# Mutating a minibinder against a DUF6088 family protein

Our target is a DUF6088 family protein from Pseudomonadota.

Target sequence: MKNISESCFYFIAGHGKGWAFSPSDLAGRFSRQQADNLLSDLTWQGKIRRVARGMYDYPRYSELLQMTLAPDIAEVAAAYARKFGWRIEVSGESALNLLGVSTQV

Starting binder: NYLVIRIEPPNTNLVVVLIIEPPDDDDDEEEPYAIIIYDPDSSRVIFFKPLDEEFLNFLLEEYGVDPEVIDFLYLVIKLAKEQARQQ

The two are predicted to dock like this:
Amino acid sequence: MKNISESCFYFIAGHGKGWAFSPSDLAGRFSRQQADNLLSDLTWQGKIRRVARGMYDYPRYSELLQMTLAPDIAEVAAAYARKFGWRIEVSGESALNLLGVSTQV
Amino acid sequence: NYLVIRIEPPNTNLVVVLIIEPPDDDDDEEEPYAIIIYDPDSSRVIFFKPLDEEFLNFLLEEYGVDPEVIDFLYLVIKLAKEQARQQ
């Protein structure tokens, strides 16, 4: 392993393109101060994208559209849920109908 | 096609539901994005509001909601609008 910045990026990339995350997702591998510095560095290098205060993603690039895609709402919601300890469910219109039916035990 | 995000914050008696309705080509599909906050134990709806900047500012200023949570809600609105435009 060549350096801590490469190790951090490898960890992020291993989750796959489109993954959204905060410094809290790096806990256990890096201290909070290390995580803050590493994510700032990787953002400056253009390897990850800052999407909000303390929130990042590993952006997907579309070869077809020749552009970097916008952050995925489901991935962003999941990242905030991990950060704040929320229980979260992301679903479409069909899931709403099923939730209405399945509320009975 | 709705996108629904249901959130149960820890150590609270609240459920937060974000409802994101894409605009339709029909003129009757100018439905707003919505946020519902309710108490599941009493079934009391605390807020049922448009998910817009005015309500987010209200939550921040009047209820002191964590600014990072407000950032999340702003980001959801922004991304939903970007998805609608790409259609």

Every structure here is modeled, and every verdict on binding is a prediction from that modeling rather than a measurement.

## P10K and P22L

We begin with P10K and P22L, and engagement with the target likely fades relative to our baseline, the starting binder. The binder's loop residue P10 rests against target G85 and W86, whereas lysine keeps only G85. Position 22 makes no lasting contact either way, so the lost proline–tryptophan contact is our first suspect.

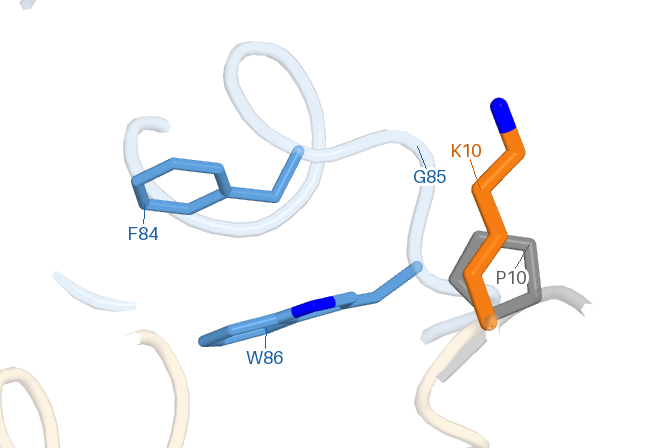
P10K near target G85 and W86, with the old side chain gray, the new one orange and target residues blue. These views use one predicted model apiece and draw its polar contacts as dashes; the description keeps to bonds found in a majority of the models.

## P10L and L75R

The P10L, L75R variant is predicted to engage the target far less strongly than the baseline does. It cannot be placed reliably, so its contacts are unknown. L75, in the binder's second helix, ordinarily meets target V51 and V76, a greasy surface that probably suits arginine poorly.

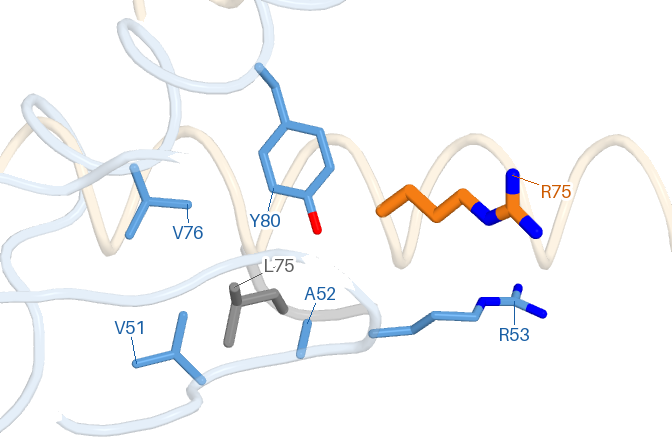
L75R laid onto the earlier pose, near target V51, V76 and Y80.

## I5L and I7V

As a variant of the baseline, I5L with I7V is a weaker predicted binder. In the binder's first strand, L5 keeps target A77 and V90 but loses I88, while V7 still reaches target W86 and I88. Two salt bridges also disappear elsewhere. Both mutations stay hydrophobic, which suggests that shape matters here.

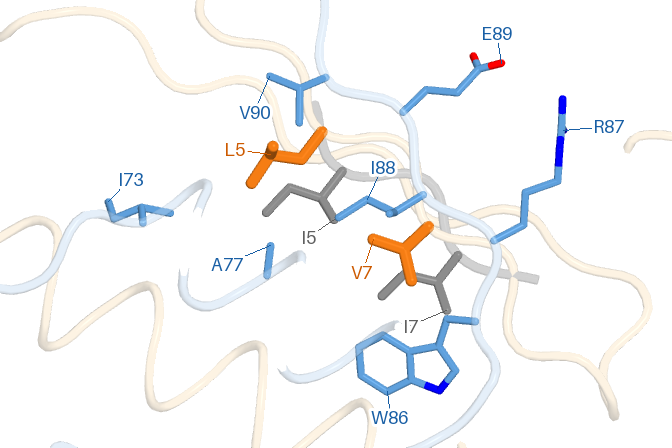
I5L and I7V beside target A77, W86, I88 and V90.

## N1F and E68D

With N1F and E68D, engagement likely weakens. The binder's N1 only grazes target E93, and phenylalanine finds no steady partner. In the second helix, the shorter D68 keeps target F84 but gives up the salt bridge to target K83. Either mutation could be responsible.

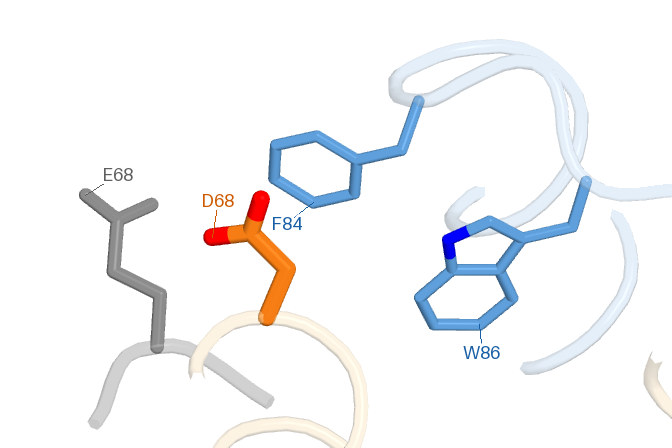
E68D near target F84 and W86, with the old binder laid onto the new pose.

## E68R and F72A

We expect the E68R, F72A variant to bind much less strongly than the baseline. No trustworthy complex emerges. The binder's F72 normally nestles among target A77, Y80 and W86, and alanine would leave that aromatic space unfilled. Arginine also puts a positive charge where glutamate pairs with target K83.

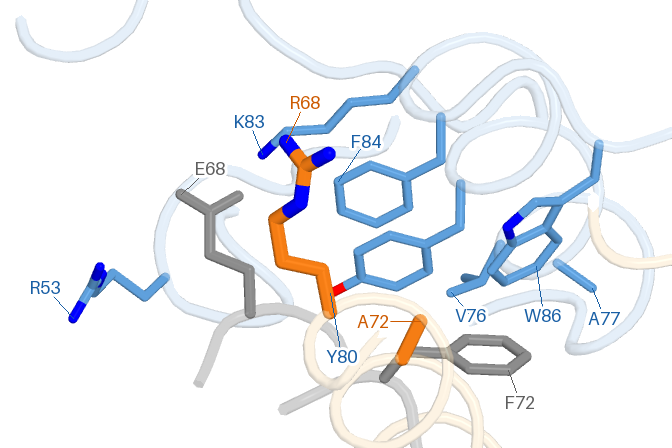
F72A and E68R with target A77, Y80, K83 and W86.

## Y2E and E68D

Y2E with E68D is predicted to be about as effective a binder as the baseline. Binder position 2 loses its backbone hydrogen bond to target E93 and its packing against target E93 and L96. D68 again lacks the salt bridge. These contacts may be dispensable, or the mutations may offset each other.

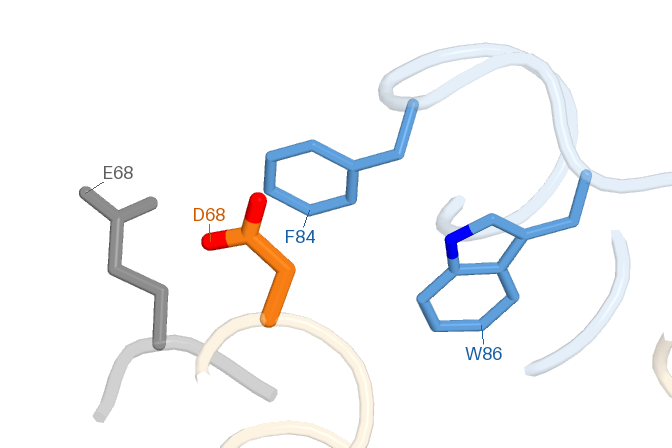
E68D beside target F84 and W86, with the old binder superimposed on the new pose.

## E8Q and L79I

Now take E8Q with L79I: engagement likely intensifies. The binder's Q8 gives up packing and a salt bridge with target R87 but keeps their backbone hydrogen bond, so strand pairing may matter more than charge. In the helix, I79 holds target P71 and I73 and releases target V76. These losses don't explain the gain. Both mutations enter the baseline.

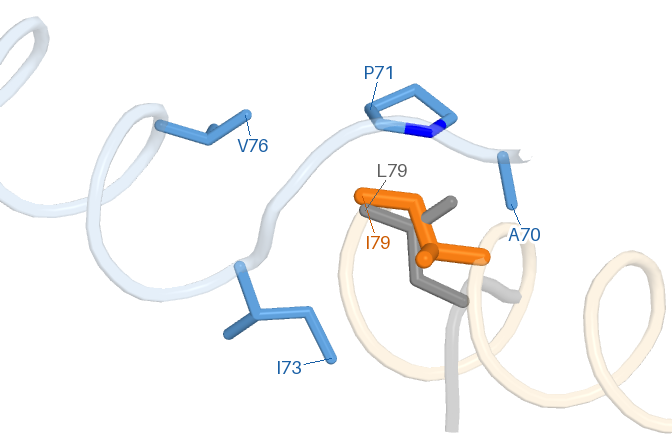
L79I among target A70, P71, I73 and V76.

## P9E and F72L

The P9E, F72L variant is modeled as engaging less strongly than our new baseline. The binder's loop position 9 loses target W86. L72 still reaches target A77, Y80 and W86, though no longer V76; leucine plausibly fills this aromatic site less well than a flat ring.

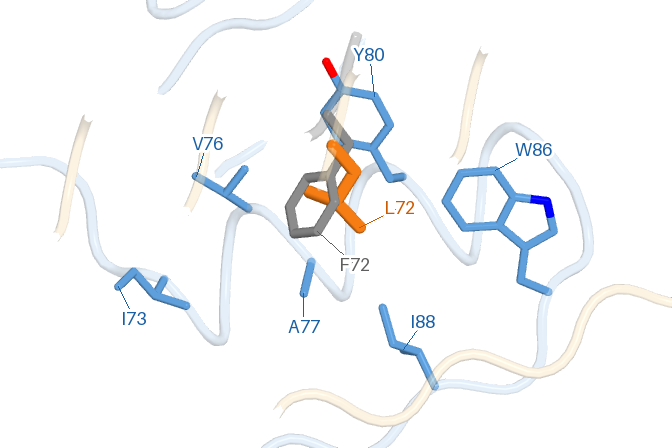
F72L against target V76, A77, Y80 and W86.

## Y33F and E68K

As a variant of the baseline, Y33F with E68K is expected to bind about equally well. The binder's loop position 33 meets target I73 with or without its hydroxyl. Binder position 68 stays against target F84 despite the charge reversal, so a negative charge seems unnecessary there. We keep neither mutation.

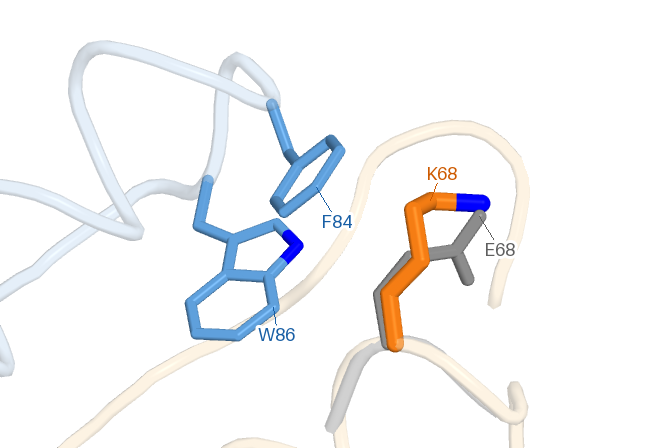
E68K next to target F84 and W86.

## I5L and F72A

The I5L, F72A variant's engagement likely falls sharply. Its position on the target is uncertain. Both mutations alter hydrophobic residues that flank target A77, one from the strand and one from the helix. Both variants carrying F72A fare very poorly, which implicates the missing ring without isolating it.

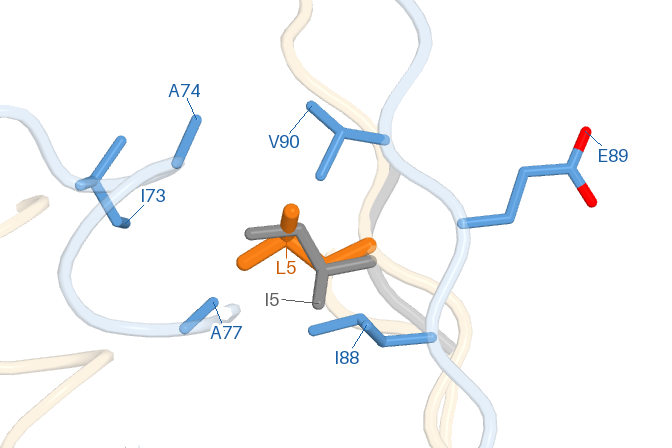
I5L with target I73, A77, I88 and V90.

## I5Y and Q83V

With I5Y and Q83V, the binder is predicted to hold the target less tightly than the baseline does. Y5 keeps target A77 and V90 but trades I73 and I88 for A74, perhaps because its bulk needs different room. In the binder's helix, V83 only brushes target A70, where glutamine rests firmly.

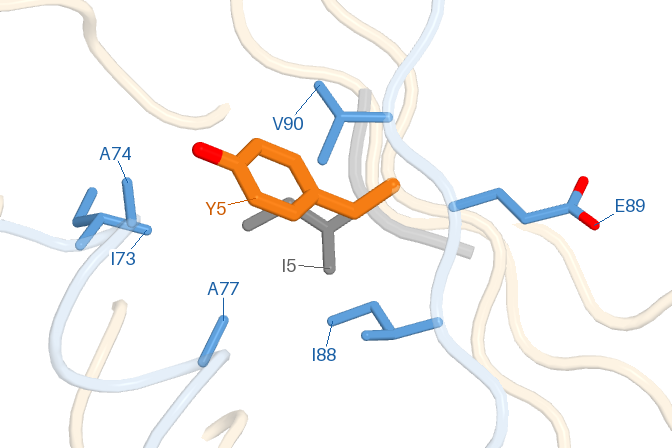
I5Y among target I73, A74, A77, I88 and V90.

## P32D and Q86E

P32D with Q86E gives a binder whose predicted strength roughly matches the baseline's. The binder's loop position 32 has no stable target contact in either form. E86 keeps target L69 and A70 but loses M67 and a hydrogen bond to the backbone of T68. This helix end appears tolerant, and the baseline stands.

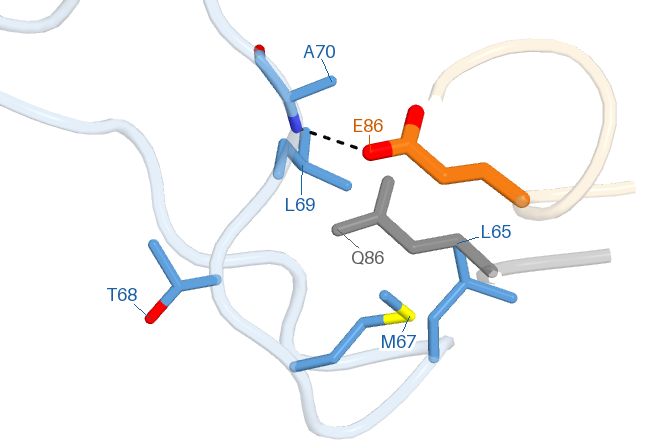
Q86E alongside target M67, T68, L69 and A70.

## L18F and L75N

For L18F with L75N, engagement likely diminishes. Position 18, in the binder's second strand, loses a faint touch on target I73. The binder's L75 covers target V51, A52, V76 and Y80; asparagine keeps A52 and hydrogen-bonds to Y80. That polar bond apparently cannot repay the lost hydrophobic packing.

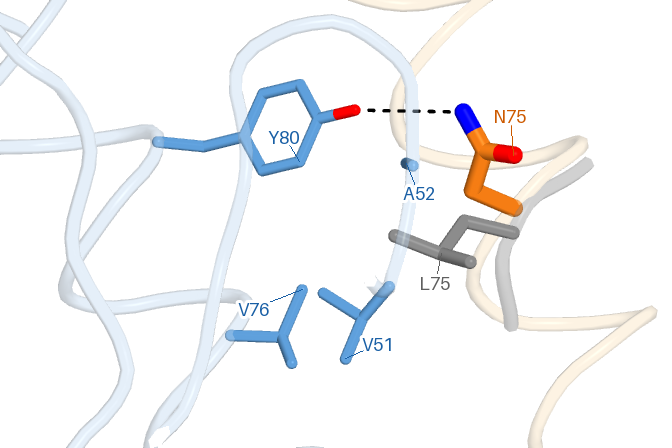
L75N facing target V51, A52, V76 and Y80.

## Y2E and P9E

The Y2E, P9E variant is predicted to engage the target more strongly than the baseline does. E2 merely skims target S91 and G92, giving up E93, A95 and L98, and E9 leaves target W86. Elsewhere, some contacts go, but binder L3 gains target A74, binder I7 gains target I88, and binder D71 forms a salt bridge with target R53.

Each mutation has appeared earlier without improvement, so the benefit may depend on context and a resettled interface. We carry both forward.

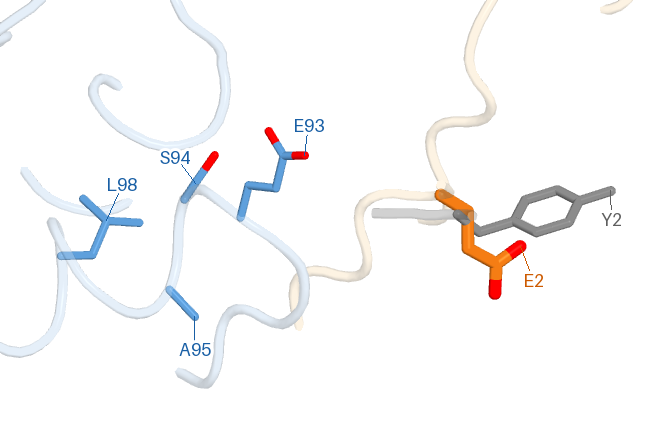
Y2E near target E93, S94, A95 and L98.

## P10K and E30P

As a variant of this baseline, P10K with E30P is a far weaker predicted binder. K10 loses proline's light touch on target W86, and the binder's loop position 30 has no steady contact before or after. The salt bridge to target R53 also goes. Moving prolines may change loop shape, but the direct contacts explain little.

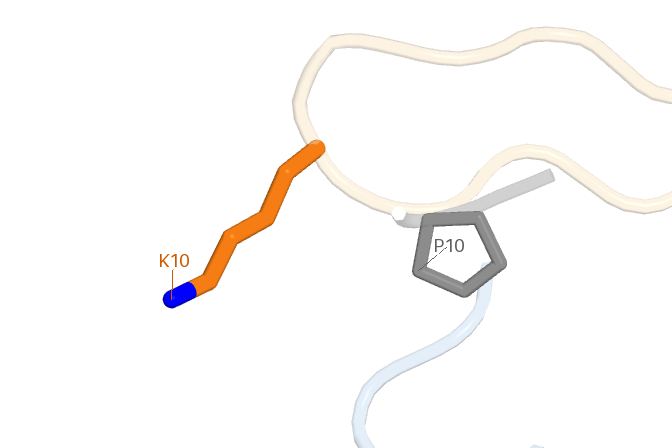
P10K with the old binder laid onto the new pose and no target residue close enough to draw.

## P10K and E68D

Pair P10K with E68D, and engagement likely drops steeply. K10 just grazes target G85, D68 retains target F84, and binder L3 again leaves target A74. Every variant replacing P10 does worse, suggesting that its rigid backbone matters, although it never changes alone.

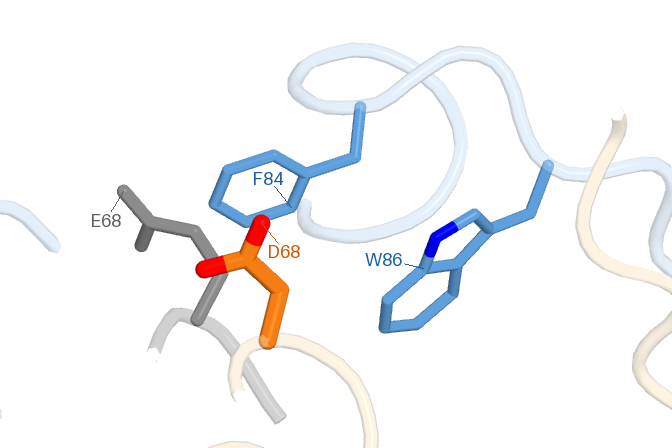
E68D with target F84 and W86.

## L3M and E68G

We expect the L3M, E68G variant to engage far less strongly than the baseline. M3 keeps target A74 and adds V90, while G68 barely reaches target F84. Glycine removes the packing side chain and tends to loosen helices, a plausible cause, though methionine may contribute.

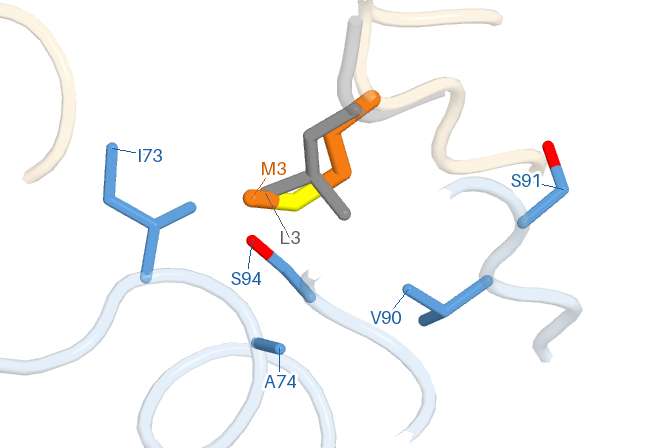
L3M near target I73, A74 and V90.

## The design with Y2E, E8Q, P9E and L79I

Our best design overall carries these four mutations, has a confidently modeled interface, and is predicted to bind better than the start.

Final sequence: NELVIRIQEPNTNLVVVLIIEPPDDDDDEEEPYAIIIYDPDSSRVIFFKPLDEEFLNFLLEEYGVDPEVIDFLYLVIKIAKEQARQQ

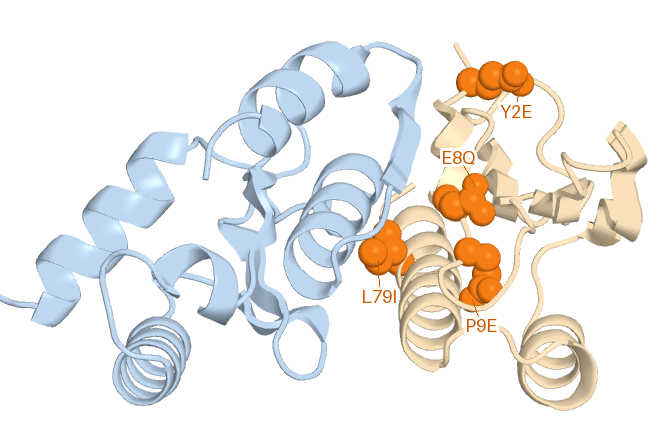
The final complex, with the target pale blue, the binder pale orange and side chains that differ from the start as orange spheres.

So what does this target want? The predictions favor a binder strand whose positions 4, 6 and 8 pair through the backbone with target S91, E89 and R87. Between them, isoleucines at 5 and 7 cover target A77, V90, W86 and I88.

On the binder's helix, they favor aromatic F72 against target Y80 and W86, hydrophobic L75 against target V51 and A52, and I79 against target P71 and I73. Acidic D71 pairs with target R53, and binder position 68 accepts either charge while leaning on target F84.

Binder positions 2 and 9 accommodate glutamate together, and position 8 needs no salt bridge. Remembering that the mutations all come in pairs, the predictions argue against replacing the binder's P10, reshaping I5, shrinking F72, making L75 polar or placing glycine at 68.